The starting design is a helical minibinder of 92 residues that rests its second and fourth helices against the target, UPF0235 protein A7316_07845 from unclassified Candidatus Altiarchaeales.

Target sequence: MYKCFRESKDGCVVEIEVVPNSKSFKIGYNESSERLRVRVKAPAVKGKANKAVAKALSGLLNAKCEIVAGNLSKKKTVLVRDCDVWEVIKSIRASLEKI

Starting design: SPKEAELARLFAKLSPAQQKKINRIFSRHFKNFQDLLEANPGISDDEALRRFAEAAAKEVEKNQGDPFFAEVLRREFEMLKEFLRESLAAQR

Structure prediction before any mutation:
Amino acid sequence: MYKCFRESKDGCVVEIEVVPNSKSFKIGYNESSERLRVRVKAPAVKGKANKAVAKALSGLLNAKCEIVAGNLSKKKTVLVRDCDVWEVIKSIRASLEKI
Amino acid sequence: SPKEAELARLFAKLSPAQQKKINRIFSRHFKNFQDLLEANPGISDDEALRRFAEAAAKEVEKNQGDPFFAEVLRREFEMLKEFLRESLAAQR
Repeated sequence: MYKCFRESKDGCVVEIEVVPNSKSFKIGYNESSERLRVRVKAPAVKGKANKAVAKALSGLLNAKCEIVAGNLSKKKTVLVRDCDVWEVIKSIRASLEKI
Repeated sequence: SPKEAELARLFAKLSPAQQKKINRIFSRHFKNFQDLLEANPGISDDEALRRFAEAAAKEVEKNQGDPFFAEVLRREFEMLKEFLRESLAAQR
């Protein structure tokens, strides 16, 4: 799981994969892709999934999250602004333990 | 977990400046661990974790002038070490 997290000058970078059209917001980890799996209710149309992912992660992490790569792909790179990598990891781990 | 919940309560008692200091220290040690693995693809999990623990012990020693801060720091290192161990084991 550690491979999906990197420090950046602007915060923490997280490598994710998005699963749209899900019944609820959920966070998991895909060992095969080495990416955080993010399930959202929004459909994969006109950036709705991207907006839903950014909003849900921002709420979870209490920080501004933006997609910085992979806008047209399920495999995306997210910047968590102004957060240290360790505080992001702690928050993600706490969310995974609830699932 | 109860252990993680207790640590979160202790962490919350630190000043905002001390909380930020811990998060920055751990981001640095996390990055150093990632850099170690990338530079040494043949290193065993045990040796990598041993080097992590050695660096963590030195960081705690530097901060023993504030015993409460040092104790929170030590427990945060234990949590990070366990995260790294689990992450390495899952890649097997």

The binder's F30 and F83 lie against a hydrophobic patch that includes the target's Y2, F5 and I89, while its F26, M79 and L80 gather around the target's W86. Nearby, salt bridges join the binder's K20 to the target's D84, its E76 to K90, and its E4 and E86 to R93. Every structure and binding outcome here is computed, and none has been measured. Each variant is made from the running best and compared with it, and mutated positions always belong to the binder.

Problem: What follows from A to G at position 56 together with K to A at position 58?

Solution: Predicted binding is improved, and this variant becomes the running best. Both positions are in the third helix, with no lasting hold on the target before or after. The contacts do not explain the gain, and neither mutation can be credited alone.

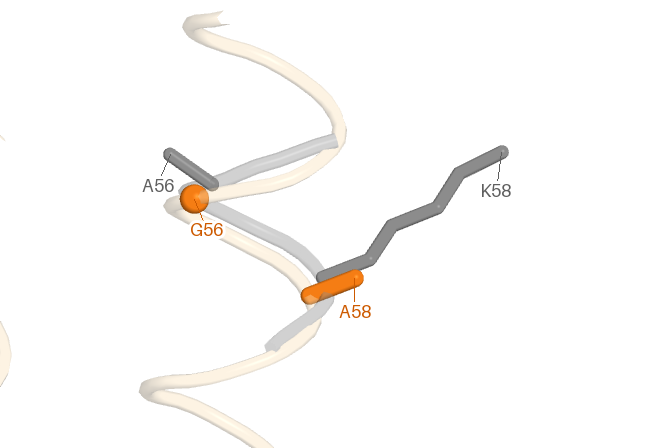
A to G at position 56 and K to A at position 58, with no target residue near enough to draw; close-ups show old side chains in gray, new ones in orange and target residues in blue. The close-ups each come from a single predicted structure, whose polar contacts are dashed; the text follows the consensus of the predictions, so the two can differ.

Problem: How does the design respond to Q to Y at position 34 with F to L at position 83?

Solution: Predicted binding is greatly reduced, and the variant cannot be placed reliably on the target. The binder's Q34 had hydrogen-bonded to the backbone of the target's Y2 and F5, while its F83 lay against M1, Y2, F5, I89 and R93. Losing either the amide or the large ring could be responsible.

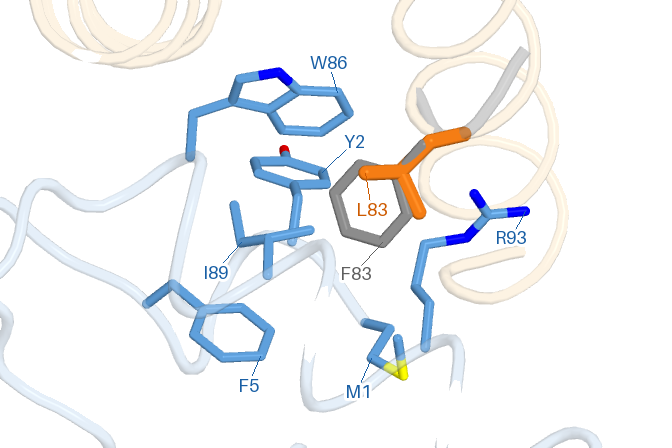
F to L at position 83, overlaid on the earlier design's pose, with target M1, Y2, F5, W86, I89 and R93.

Problem: What if F to L at position 83 comes with E to P at position 86?

Solution: The pair is predicted to be strongly deleterious, leaving no trustworthy pose. Besides shrinking residue 83, it removes the acid that paired with the target's R93. Proline also lacks the backbone NH that a helix needs, so it may distort the fourth helix. These effects cannot be separated here.

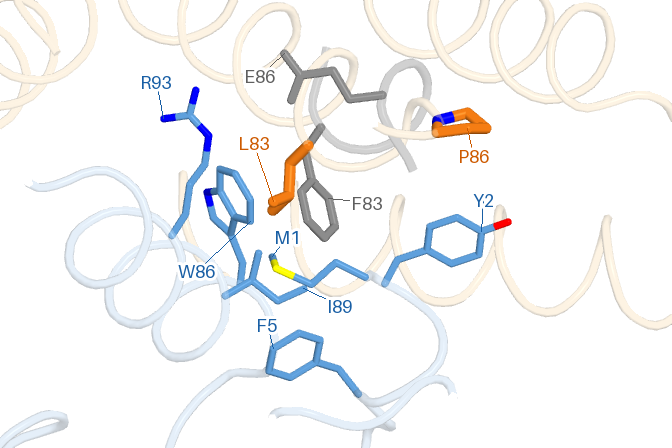
F to L at position 83 and E to P at position 86, with target M1, Y2, F5, W86, I89 and R93.

Problem: Near the end of the fourth helix, what does Q to M at position 91 do?

Solution: Predicted binding is reduced. Glutamine hydrogen-bonds to the target's K3, whereas methionine only rests against Y2 and K3. A polar partner seems to suit this lysine better than extra nonpolar contact does.

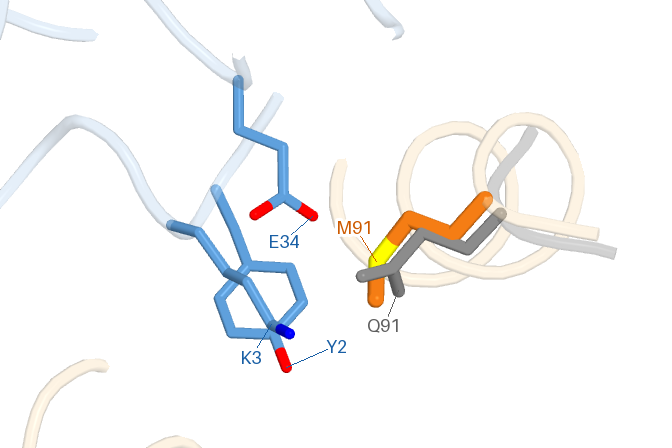
Q to M at position 91, with target Y2, K3 and E34.

Problem: What is the effect of E to Q at position 76?

Solution: This mutation is predicted to be highly deleterious. Glutamine keeps the hydrogen bond to the target's W86 but, being uncharged, loses the salt bridge to K90. The binder's F83 also slips off the target's F5. Since the two side chains have almost the same shape, the charge is probably what matters.

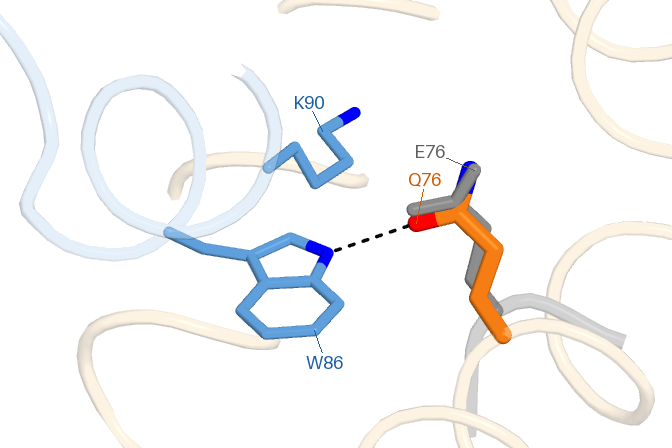
E to Q at position 76, with target W86 and K90.

Problem: How does E to D at position 47 fare?

Solution: Predicted binding is essentially unchanged, so the running best stays. Neither acid engages the target from this spot in the third helix, and the charge is preserved.

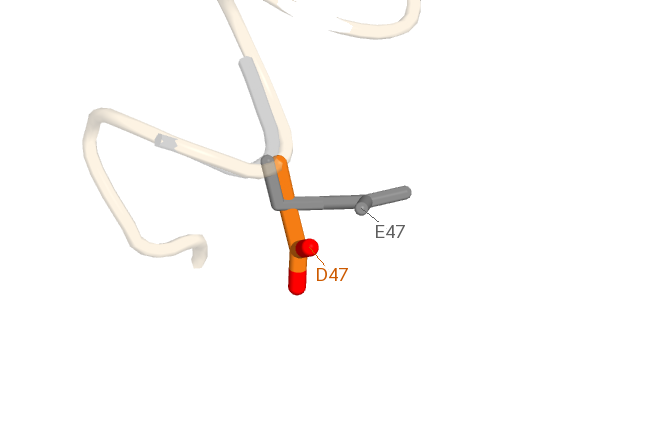
E to D at position 47, with no target residue close enough to show.

Problem: What comes of F to Y at position 26 combined with E to D at position 76?

Solution: Predicted binding is sharply reduced, and no dependable pose emerges. Both original residues touched the target's W86. Tyrosine brings a hydroxyl to a nonpolar contact, and the shorter aspartate may fail to reach W86 and K90. Either could be the cause, conservative as both look.

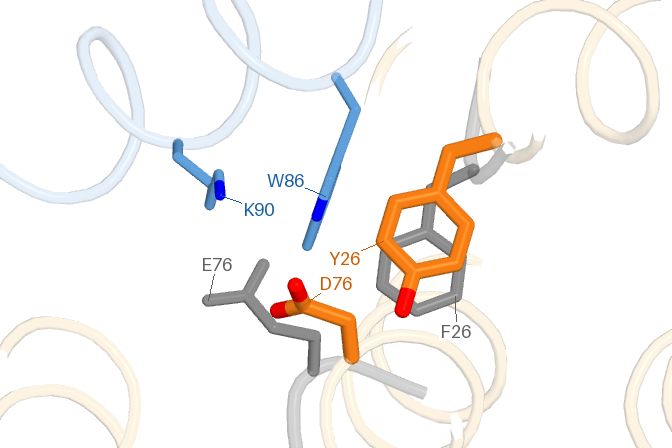
F to Y at position 26 and E to D at position 76, with target W86 and K90.

Problem: In the second helix, what happens with N to H at position 23 and S to I at position 27?

Solution: Together they are predicted to be very deleterious, and the pose becomes uncertain. The binder's N23 had touched the target's D84 and hydrogen-bonded to K90, while its S27 bonded to the backbone of V85 and W86. Isoleucine has no hydroxyl for that job, and both replacements are bulkier, so crowding is also plausible.

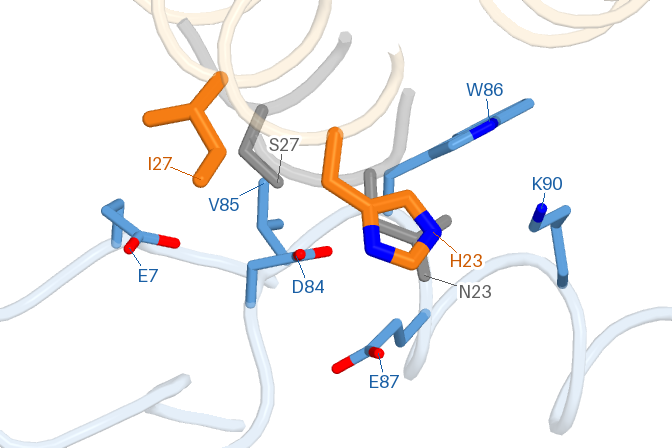
N to H at position 23 and S to I at position 27, with target E7, D84, V85, W86, E87 and K90.

Problem: What does exchanging one ring for another, F to H at position 30, bring?

Solution: Predicted binding is greatly reduced, with no reliable placement on the target. Phenylalanine had nestled among the target's Y2, F5, V85 and I89. Histidine is smaller and more polar, and this hydrophobic patch probably offers its nitrogens little compensation for leaving water.

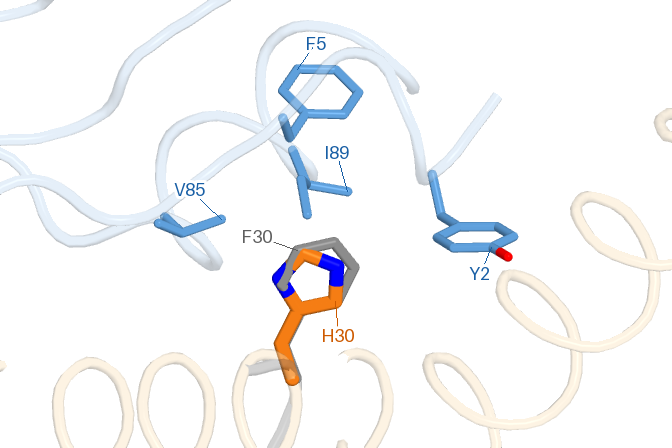
F to H at position 30, superimposed on the earlier design's pose, with target Y2, F5, V85 and I89.

Problem: What about R to Q at position 75, in the fourth helix?

Solution: The mutation is predicted to be beneficial and joins the running best. Neither residue holds a stable contact with the target, so the reason is not evident. Removing a positive charge beside the binder's E76 might favor that acid's pairing with the target's K90, but this is conjecture.

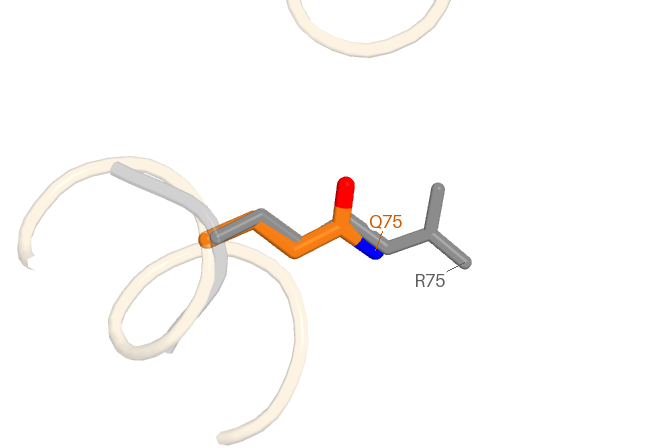
R to Q at position 75, with no target residue within drawing range.

Problem: At the binder's N terminus, what results from S to N at position 1?

Solution: This is predicted to be neutral and is not kept. The backbone of residue 1 gives up a hydrogen bond to the target's E97, which suggests that this terminal contact contributes little.

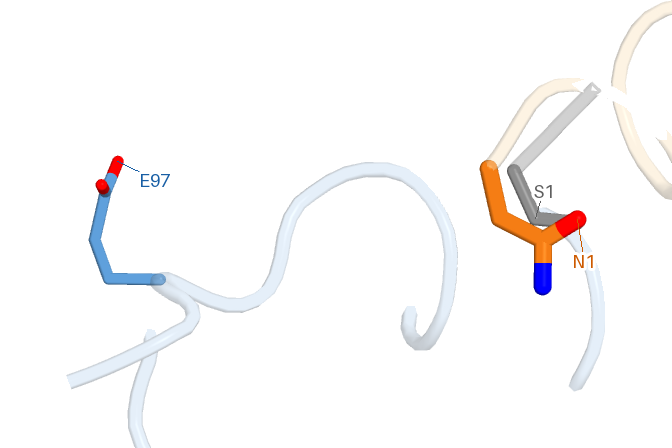
S to N at position 1, with target E97.

Problem: What follows a charge reversal, K to E at position 20?

Solution: Predicted binding is reduced by a wide margin. Lysine forms a salt bridge with the target's D84, which glutamate only grazes. The target's D82 and E87 are also nearby, so an acid here probably meets repulsion as well as losing the pairing.

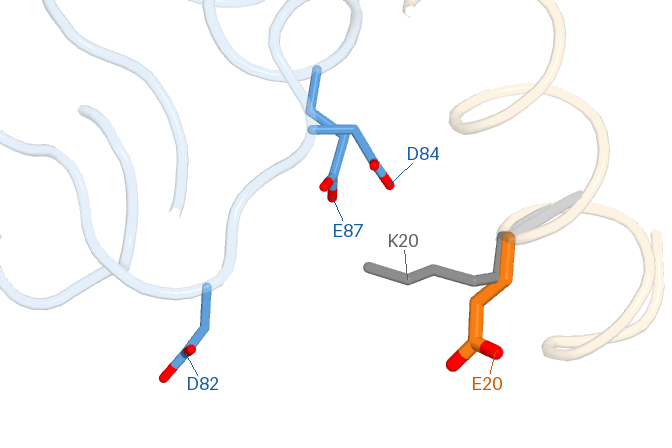
K to E at position 20, with target D82, D84 and E87.

Problem: How does F to L at position 83 behave on its own?

Solution: It is predicted to be strongly deleterious. Leucine stays against the target's R93 but no longer reaches M1, Y2, F5 or I89. The binder's L88 also leaves the target's Y2 and its S1 releases E97, although its S87 gains a hydrogen bond to the backbone of M1. Leucine appears too small to span the patch. This mutation may therefore have been enough to spoil both earlier pairs containing it, though that does not clear its partners.

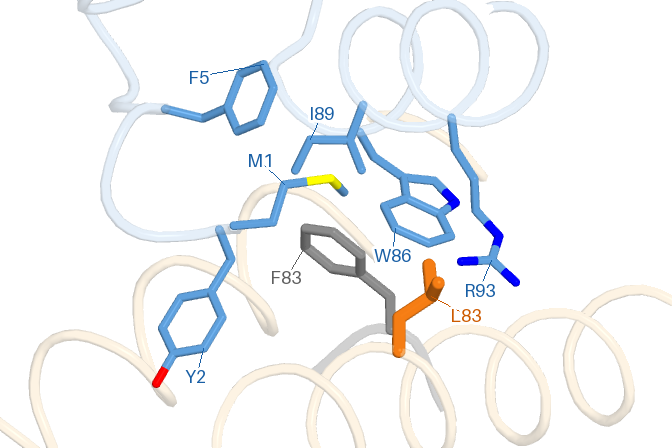
F to L at position 83, with target M1, Y2, F5, W86, I89 and R93.

Problem: What happens when R to I at position 24 accompanies F to W at position 30?

Solution: Predicted binding is much reduced, and no pose can be trusted. The binder's R24 had rested on the acidic D84 of the target, where isoleucine offers no complementary charge. Tryptophan may be too large for the space that F30 fills. With the histidine result, this suggests a close fit at position 30, although tryptophan's own share is unknown.

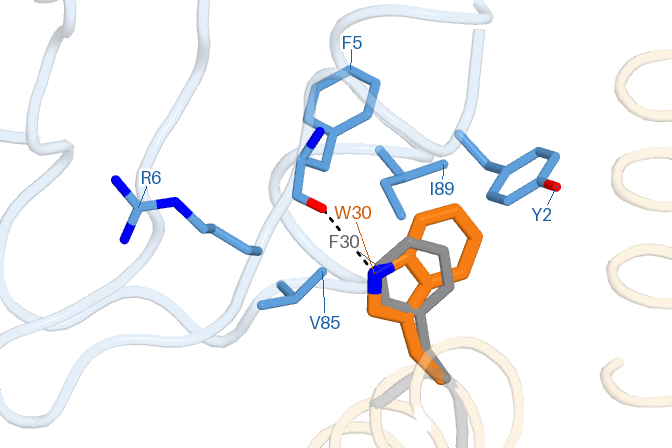
F to W at position 30, with target Y2, F5, R6, V85 and I89.

Problem: What is the result of E to D at position 4 plus N to Q at position 23?

Solution: The combination is predicted to be markedly deleterious. Aspartate preserves the salt bridge to the target's R93. Glutamine hydrogen-bonds to the target's E87, losing the bond asparagine made to K90. The binder's S27 gains a bond to the target's E7 but loses one to the W86 backbone, and the salt bridges from the binder's K20 and E86 disappear. The longer residue 23 may shift the second helix, but its effect is not isolated.

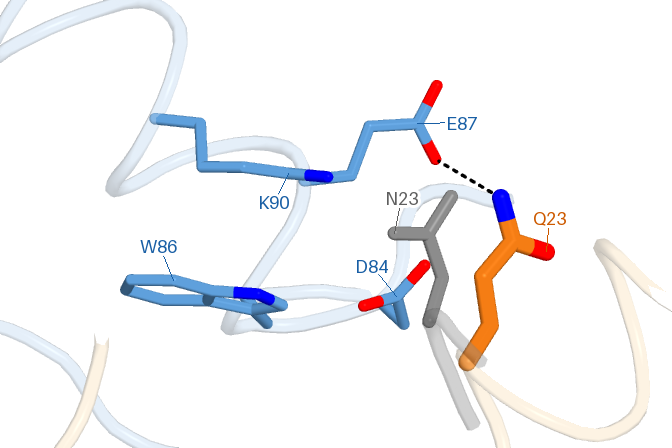
N to Q at position 23, with target D84, W86, E87 and K90.

Problem: What does a smaller side chain do in F to V at position 26?

Solution: Predicted binding is improved, making this the running best. Valine still lies against the target's W86, and the only contact lost is the backbone hydrogen bond from the binder's S1 to the target's E97. A compact hydrophobic residue may let W86 settle more comfortably, though the contacts alone do not show why.

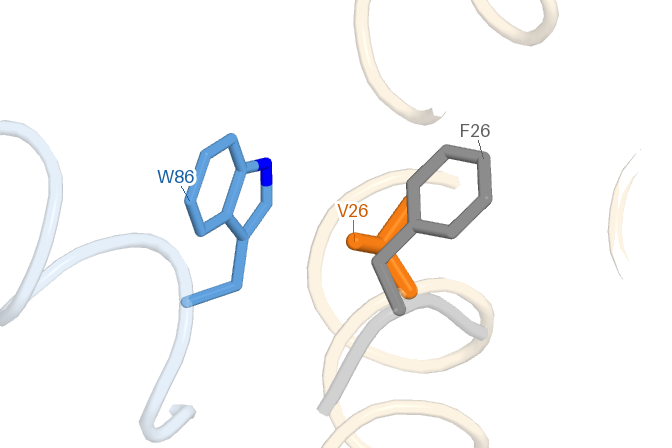
F to V at position 26, with target W86.

Problem: How do R to K at position 24 and Q to F at position 34 fare together?

Solution: Predicted binding is reduced. Residue 24 only brushes the target's D84 either way. Phenylalanine keeps contact with the target's Y2 but cannot make glutamine's hydrogen bonds to the Y2 and F5 backbone. The binder's N23 and S87 also lose bonds, to the target's E87 and Y2 respectively. The missing amide is the likelier cause, though it is not tested alone.

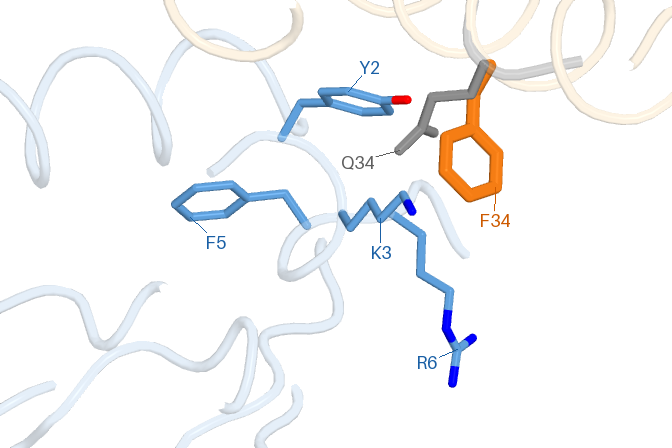
Q to F at position 34, with target Y2, K3, F5 and R6.

Problem: What is the effect of E to L at position 38 with Q to E at position 91?

Solution: The pair is predicted to be neutral and is not carried forward. Leucine gives up a salt bridge to the target's R6. The new glutamate forms one with the target's K3, but also sits near the target's like-charged E34. Gain and loss may cancel, or each may be small.

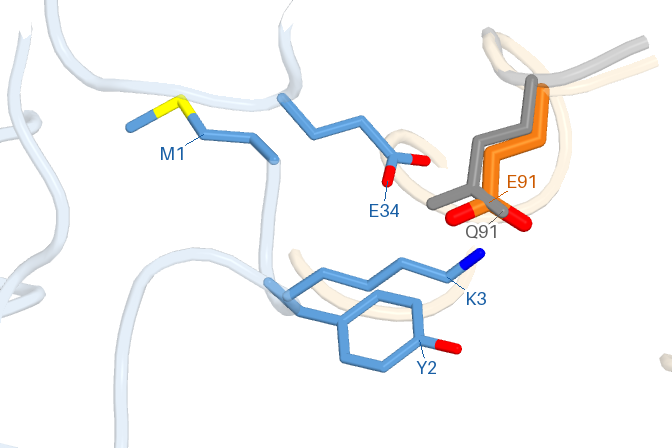
Q to E at position 91, with target M1, Y2, K3 and E34.

Problem: What comes of L to N at position 80?

Solution: Predicted binding is greatly reduced. Asparagine still touches the target's W86, while the binder's S87 loses its hydrogen bond to the backbone of the target's Y2. A polar amide is probably a poor substitute for leucine against the indole ring, even though the contact persists.

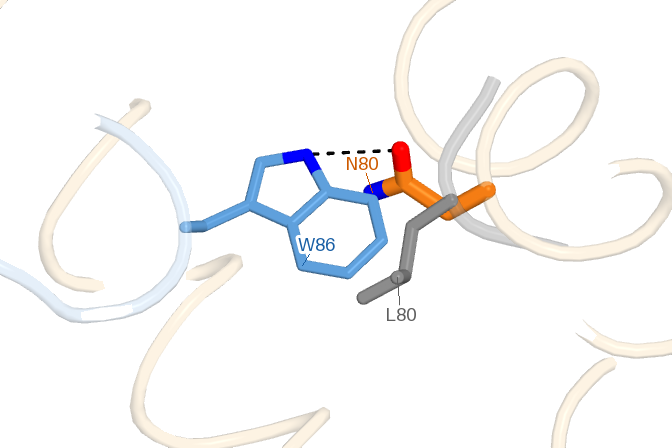
L to N at position 80, with target W86.

The best design overall carries A to G at position 56, K to A at position 58, R to Q at position 75 and F to V at position 26. Its predicted binding is greatly improved over the start, and its interface is modelled with confidence.

Final design: SPKEAELARLFAKLSPAQQKKINRIVSRHFKNFQDLLEANPGISDDEALRRFAEAGAAEVEKNQGDPFFAEVLRQEFEMLKEFLRESLAAQR

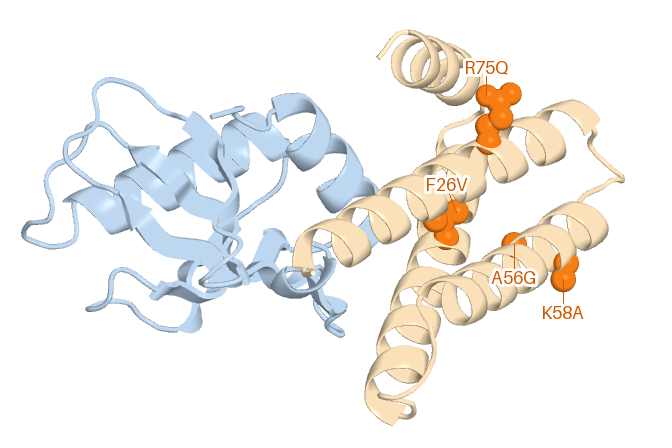
The whole final complex, with the target in pale blue, the binder in pale orange and side chains that differ from the start as orange spheres.

The predictions favor a binder that covers the target's patch around Y2, F5 and I89 with phenylalanines at positions 30 and 83. Around the target's W86, they favor nonpolar side chains, with leucine at 80 and the compact valine at 26. Charge matters at the rim, where the preference is for lysine at 20 facing the target's D84 and glutamate at 76 facing its K90. The binder's N23, S27 and Q34 supply hydrogen bonds that seem worth keeping, although they were only changed in pairs of mutations, and position 91 appears to suit a polar partner for the target's K3.

The predictions argue against polar residues at 30 or 80, a smaller side chain at 83, an acid at 20 and loss of the charge at 76. Most of the mutations kept lie away from the contact surface, so they also favor preserving this interface while exploring the positions behind it.